The target is a bacterial protein annotated as containing a Rho termination factor N-terminal domain. Its binding site is largely helical and rich in arginine, with histidines, leucines and a few acidic residues among the positive charges.

Target sequence: MPYTYDELKGKTVAELREIAAGIEHEAVQGYTQLNKEHLLAALAKALNLDTHTRHKVTGIDKANVKSQMKALKKERDAALETHDRAQLKKVRRQMHALRRSLRRSAASVAKKEKK

Starting design, a 90-residue minibinder: SLDDDIDLFEKLAIEARKNEPPSDDQIVATGRQFNKVTDAVGDLAIMGNEDQFEYYKDKFGDLLDRLVKKYPNDQYLKDMRESFIEIMSD

The two are predicted to dock like this:
Amino acid sequence: MPYTYDELKGKTVAELREIAAGIEHEAVQGYTQLNKEHLLAALAKALNLDTHTRHKVTGIDKANVKSQMKALKKERDAALETHDRAQLKKVRRQMHALRRSLRRSAASVAKKEKK
Amino acid sequence: SLDDDIDLFEKLAIEARKNEPPSDDQIVATGRQFNKVTDAVGDLAIMGNEDQFEYYKDKFGDLLDRLVKKYPNDQYLKDMRESFIEIMSD
Repeated sequence: MPYTYDELKGKTVAELREIAAGIEHEAVQGYTQLNKEHLLAALAKALNLDTHTRHKVTGIDKANVKSQMKALKKERDAALETHDRAQLKKVRRQMHALRRSLRRSAASVAKKEKK
Repeated sequence: SLDDDIDLFEKLAIEARKNEPPSDDQIVATGRQFNKVTDAVGDLAIMGNEDQFEYYKDKFGDLLDRLVKKYPNDQYLKDMRESFIEIMSD
């Protein structure tokens, strides 16, 4: 995996277009027509990057967290069926970290709305 | 409902301990129901339903405490209680 989301975010639109040109993925199809924000989102999707940032919570960020949670639930269920207690504990901790992130984001939004 | 899900977990946990030791299928069934309840309680917190979150966190936590006291040598119940406490903490 050659890039993190933070690395891509710091690049110019020209640099992002060069990266998109080297990728065969439908998400970056038509990349020359995209502004930086849309191109960055397309690249993150094509490279399956964690797009979570403190400055922005997007639908892509929430969808990525939901996808990770779904994958972790499958791992949890498999560990339960094989009676792998160590894996169960590990996966439950990973799920907790994701839920904590979602809970903190929801609490922040609710706090602003009450003011 | 979450009340029904908690009641089913209690039923499954008690039934599994009547035939000491629990079968592999009973361990999996009880564990799956534990997962369903903890997912639902965690979802309440994410949705901002703080009153319901606190209520069901306390309700299910109290049930787990009672079951561990009733079956003090059952390692699966101890694991579930420990996991639930960790999951529901900040």

Every structure and binding effect described here is computed, and none is measured. Each step makes replacements in the running best, initially the starting design, and they carry forward only if predicted binding improves.

## Step 1: I27S, V28L, D79E

Here I27S, V28L and D79E are examined. Binder I27 touches target H83, V28 touches target E81, and D79 forms a salt bridge with target R85. Predicted binding is essentially unaffected. L28 reaches target L80 and H83 and E79 keeps the bridge, but S27 loses contact, so gains and losses may cancel.

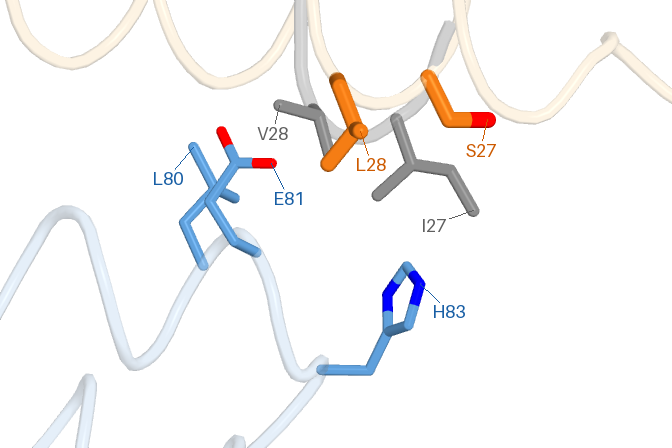
V28L and I27S near target L80, E81 and H83, with old side chains gray, new ones orange and target residues blue. In every panel, a dashed line is a polar contact in that particular model; the discussion ignores those that don't recur across predictions.

## Step 2: G31E, I46V, E86Y

Binder G31 grazes target L80, I46 lies against target R99, L102 and R103, and E86 pairs with target R93. Under G31E, I46V and E86Y, modelled binding is about the same. E31 gains a salt bridge to target R92, perhaps offsetting losses: V46 releases target R103, and Y86 trades its bridge for packing against target R93 and H96.

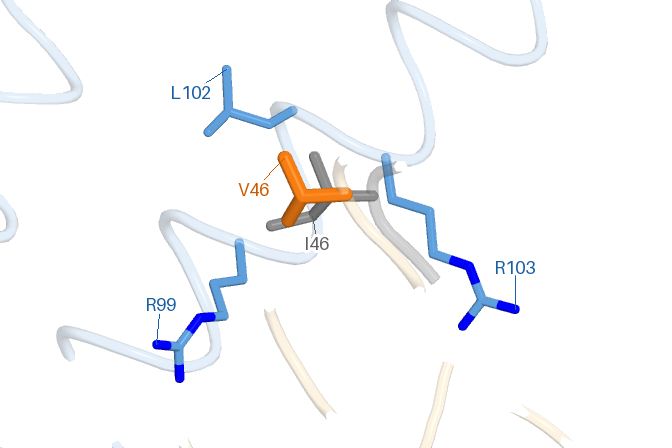
I46V beside target R99, L102 and R103.

## Step 3: V28I, Q75E

Binder V28 touches target E81, and Q75 touches target R85. Think of V28I with Q75E as neutral for predicted binding. I28 adds target H83 and E75 forms a salt bridge with target R85, without evident benefit.

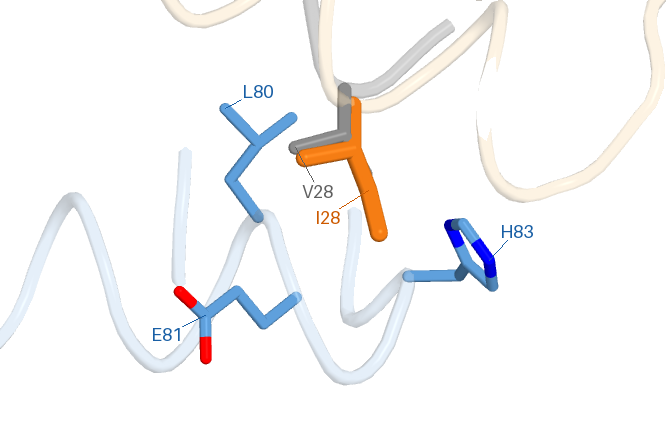
V28I beside target L80, E81 and H83.

## Step 4: R32K, Y76Q, D79N

Here R32K, Y76Q and D79N are examined. Binder R32 pairs with target E81, while Y76 and D79 engage target R85. Computed binding hardly changes. K32 keeps its bridge and adds target L80, Q76 loses contact, and N79 hydrogen-bonds to target R85, possibly compensating.

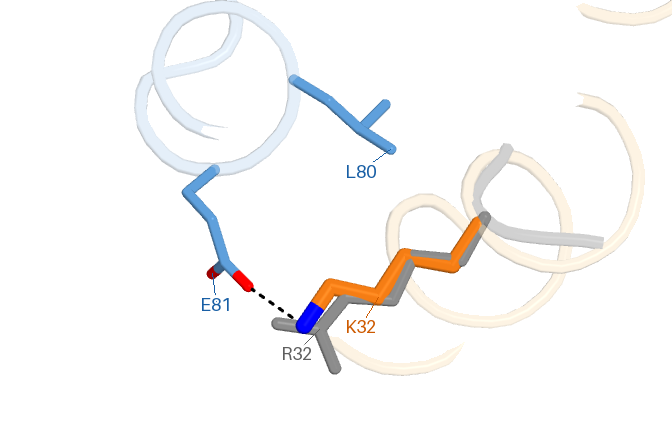
R32K beside target L80 and E81.

## Step 5: N35E

Binder N35 rests on target R76 and hydrogen-bonds to target R92. Under N35E, predicted binding is much the same. E35 forms salt bridges with both arginines, but the cost of stripping water from a carboxylate may absorb the gain.

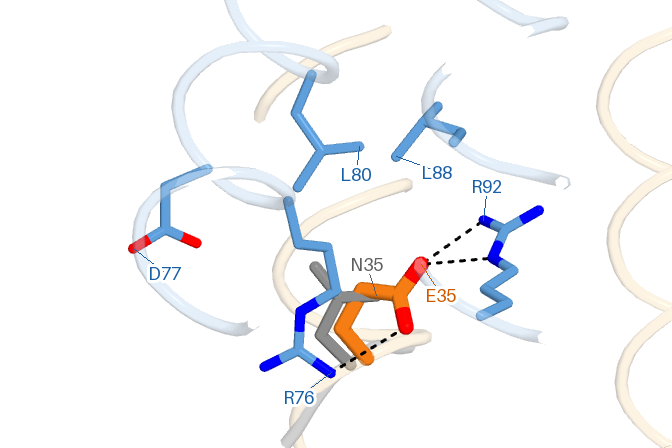
N35E among target R76, D77, L80, L88 and R92.

## Step 6: L8E, V28I

Binder L8 has no lasting target contact, and V28 touches target E81. Think of L8E with V28I as neutral for modelled binding. E8 stays off the target, and I28 again adds target H83, a contact that appears to matter little.

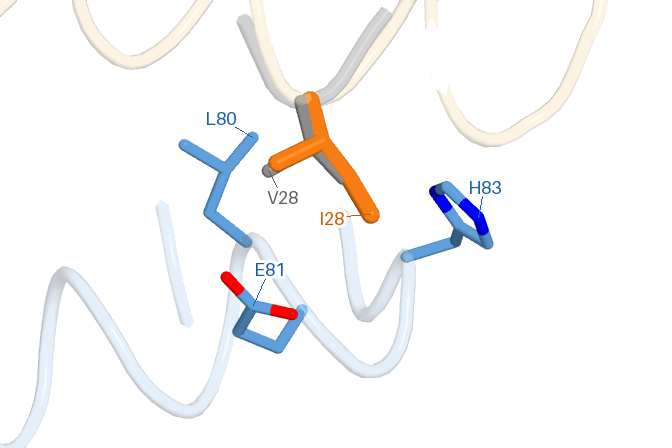
V28I near target L80, E81 and H83.

## Step 7: Y76W

Here Y76W is examined, in binder helix 4, where the tyrosine lies against target R85. Predicted binding is enhanced, and W76 enters the running best. The tryptophan touches target H83 as well as R85, probably because its broader ring can span both flat side chains.

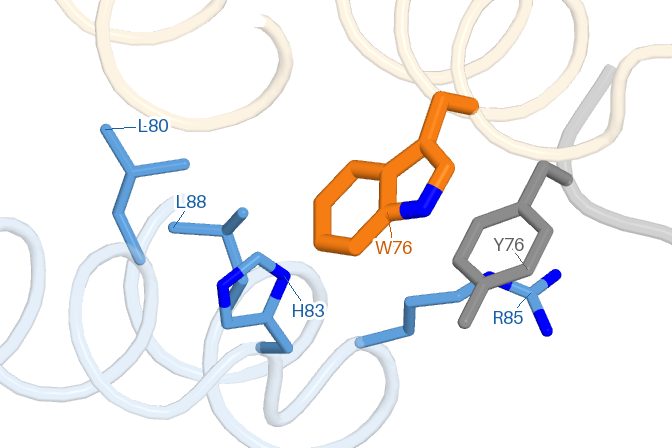
Y76W among target L80, H83, R85 and L88.

## Step 8: Q75E

Binder Q75 rests against target R85. Under Q75E alone, computed binding is essentially unaffected. The salt bridge of step 3 returns, but may add little because binder D79 already pairs with that arginine.

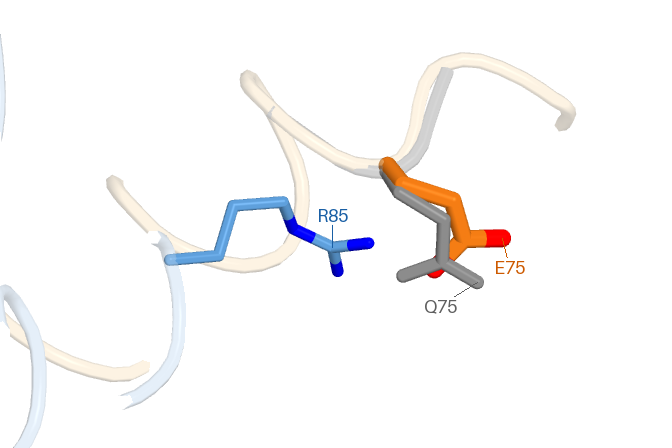
Q75E beside target R85.

## Step 9: N35W, D43L, I87Q

Binder N35 engages target R76 and R92, D43 pairs with target R99, and I87 makes a backbone hydrogen bond to target H96. Think of N35W, D43L and I87Q together as a predicted downgrade to binding. W35 covers target R76, D77, L80 and L88 but drops the hydrogen bond to R92. L43 loses contact, and Q87 exchanges target H96 for R92 and R99. Bulk in a polar position may be responsible, though no replacement is isolated.

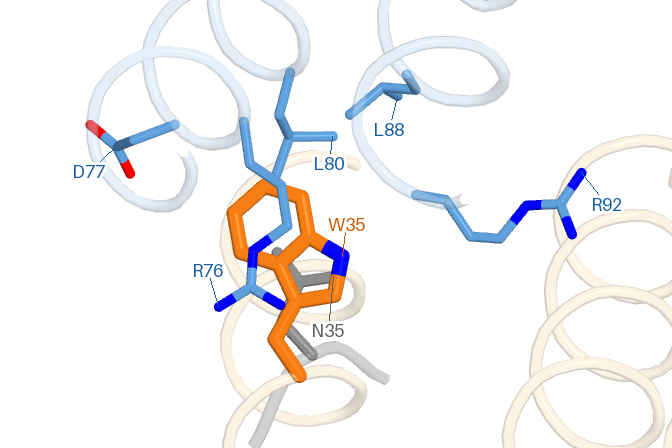
N35W among target R76, D77, L80, L88 and R92.

## Step 10: S89L

Here S89L is examined, in the binder's tail, where serine grazes target H96. Modelled binding barely moves. L89 only brushes target R100. The bonds from binder D43 to target R99 and from I87 to target H96 lapse, suggesting that neither is essential.

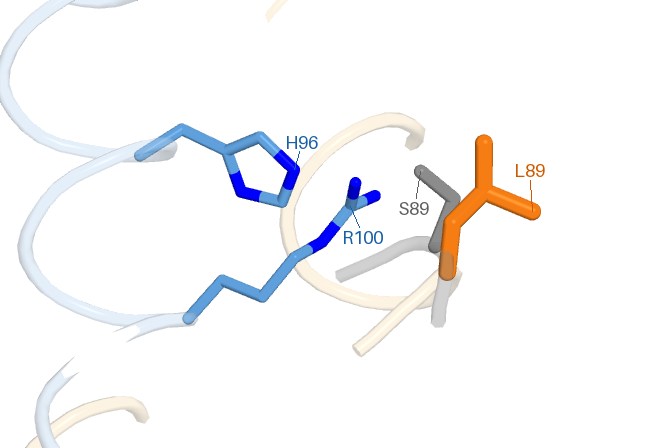
S89L near target H96 and R100.

## Step 11: S83E

Binder S83 lightly touches target R92. Under S83E, predicted binding stays about level. E83 forms a salt bridge with that arginine and leans on target K89; the contacts do not explain why no gain follows.

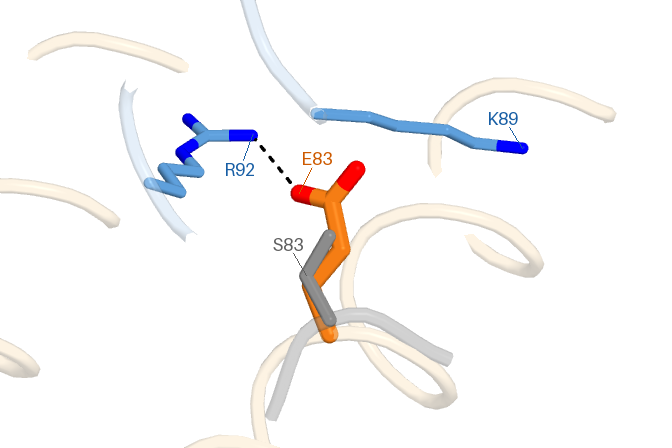
S83E beside target K89 and R92.

## Step 12: W76L, D90Q

Binder W76 spans target H83 and R85, while D90 skims target R100, R103 and R104. Think of W76L with D90Q as a downgrade to computed binding. L76 keeps only target R85, and Q90 stays marginal. Losing the broad ring is a likely cause, consistent with step 7, but removing a negative charge near arginines may also count.

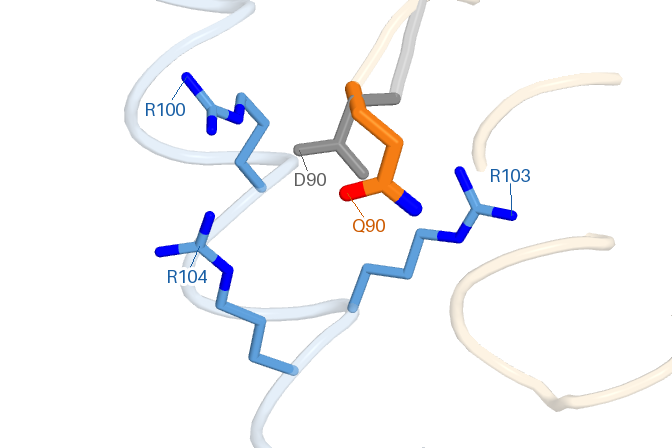
D90Q near target R100, R103 and R104.

## Step 13: Q75Y

Here Q75Y is examined, replacing a glutamine that touches target R85. Binding is expected to be largely unaffected. Y75 touches the same residue, so this position seems tolerant of different chemistries.

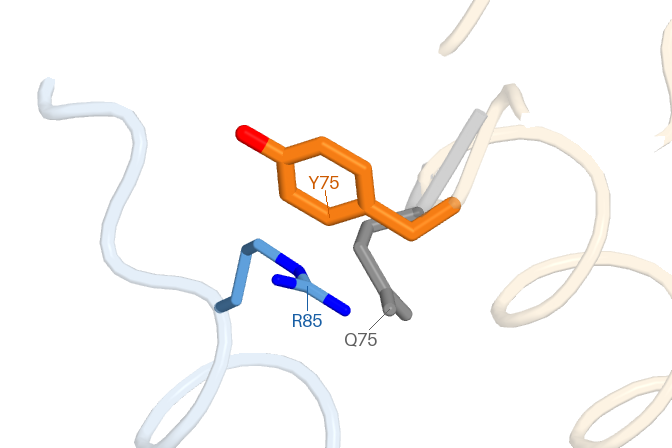
Q75Y beside target R85.

## Step 14: S89F

Binder S89 makes glancing contact with target H96. Under S89F, modelled binding is about the same. F89 finds no steady partner, and binder I87 loses its bond to target H96. As with leucine, there seems to be no pocket to fill.

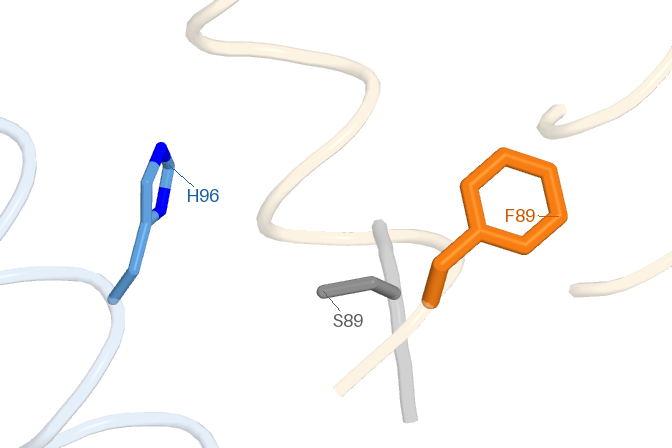
S89F near target H96.

## Step 15: E82D, I87Q

Binder E82 pairs with target K89, and I87 has its backbone bond to target H96. Think of E82D with I87Q as a predicted upgrade to binding; both join the running best. D82 leaves the target, while Q87 keeps the backbone bond and hydrogen-bonds to target R99, which binder D43 releases. Binder S89 now bonds to target H96, and W76 reaches target L88. A polar amide may suit this basic patch, but I87Q also features in the decline at step 9, and the credit cannot be divided.

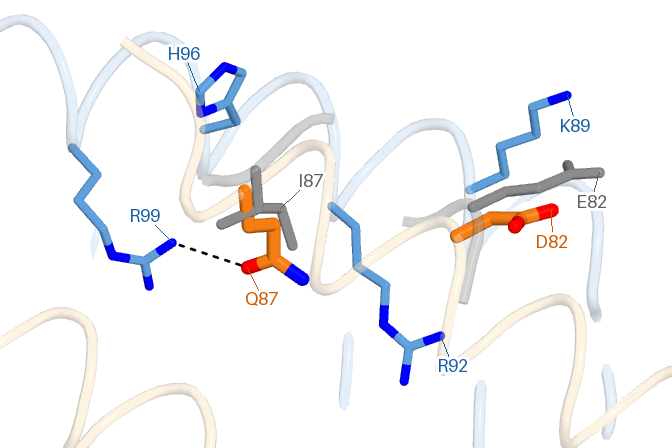
I87Q and E82D among target K89, R92, H96 and R99.

## Step 16: V28L, M88Q

Here V28L and M88Q are examined. Binder V28 touches target E81, and M88 grazes target R103. Predicted binding is diminished. L28 adds target L80 and H83, but Q88 loses contact, and the hydrogen bonds from binder Q87 to target R99 and from S89 to target H96 disappear. Losing methionine may unsettle the end of helix 4, although V28L cannot be excluded.

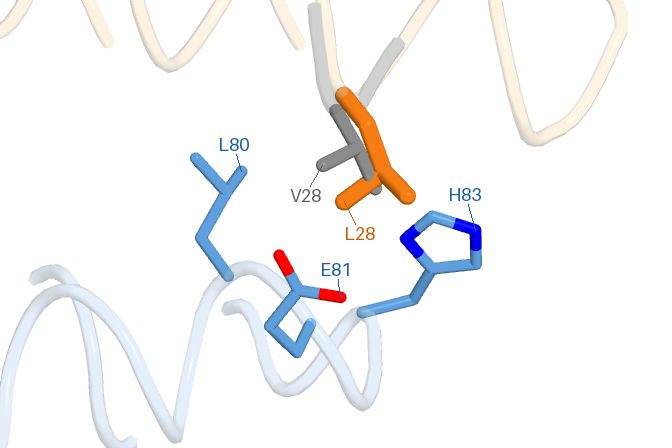
V28L beside target L80, E81 and H83.

## Step 17: E20G, R32L, G42A

Binder E20, in a loop, has no steady target partner, R32 pairs with target E81, and G42 grazes target R99. Under E20G, R32L and G42A, computed binding is better, and all are kept. G20 stays off the target, L32 trades the salt bridge for packing against target D77 and L80, and A42 rests on target R99. Binder W76 releases target L88, and Q87 loses its bond to target R99. Nonpolar packing and alanine's preference for helices are plausible reasons, neither tested alone.

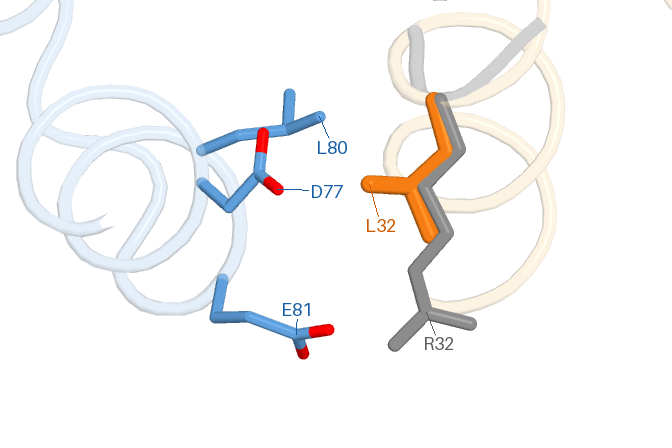
R32L beside target D77, L80 and E81.

## The resulting design

The overall best carries E20G, R32L, G42A, Y76W, E82D and I87Q, and its predicted binding is far better than that of the starting design.

Final sequence: SLDDDIDLFEKLAIEARKNGPPSDDQIVATGLQFNKVTDAVADLAIMGNEDQFEYYKDKFGDLLDRLVKKYPNDQWLKDMRDSFIEQMSD

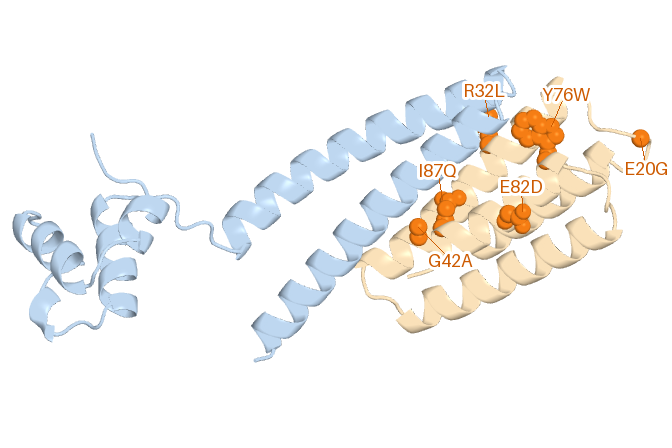
The final complex, with the target pale blue, the binder pale orange and side chains that differ from the start as orange spheres.

The predictions favor a binder that meets this basic surface with acidic and nonpolar side chains along helices 2 and 4. The clearest preference is tryptophan at binder position 76, across target H83 and R85. Binder D39 pairs with target K73, R76 and R99, D79 with target R85, E86 with target R93, and the tail's D90 with target R103. Nonpolar binder residues supply packing: L32 against target L80, F34 against target R92, and A42, A45 and I46 along target R99, L102 and R103. Polar side chains appear to suit binder positions 35 and 87, though the support for L32, A42 and Q87 comes only from combined replacements.

Extra salt bridges from binder positions 35, 75 or 83 and hydrophobic bulk at 89 bring no predicted gain. The changes to avoid, each seen only in combination, are a large ring at 35 with leucine at 43, a smaller side chain at 76 with loss of the acid at 90, and glutamine at 88 with leucine at 28.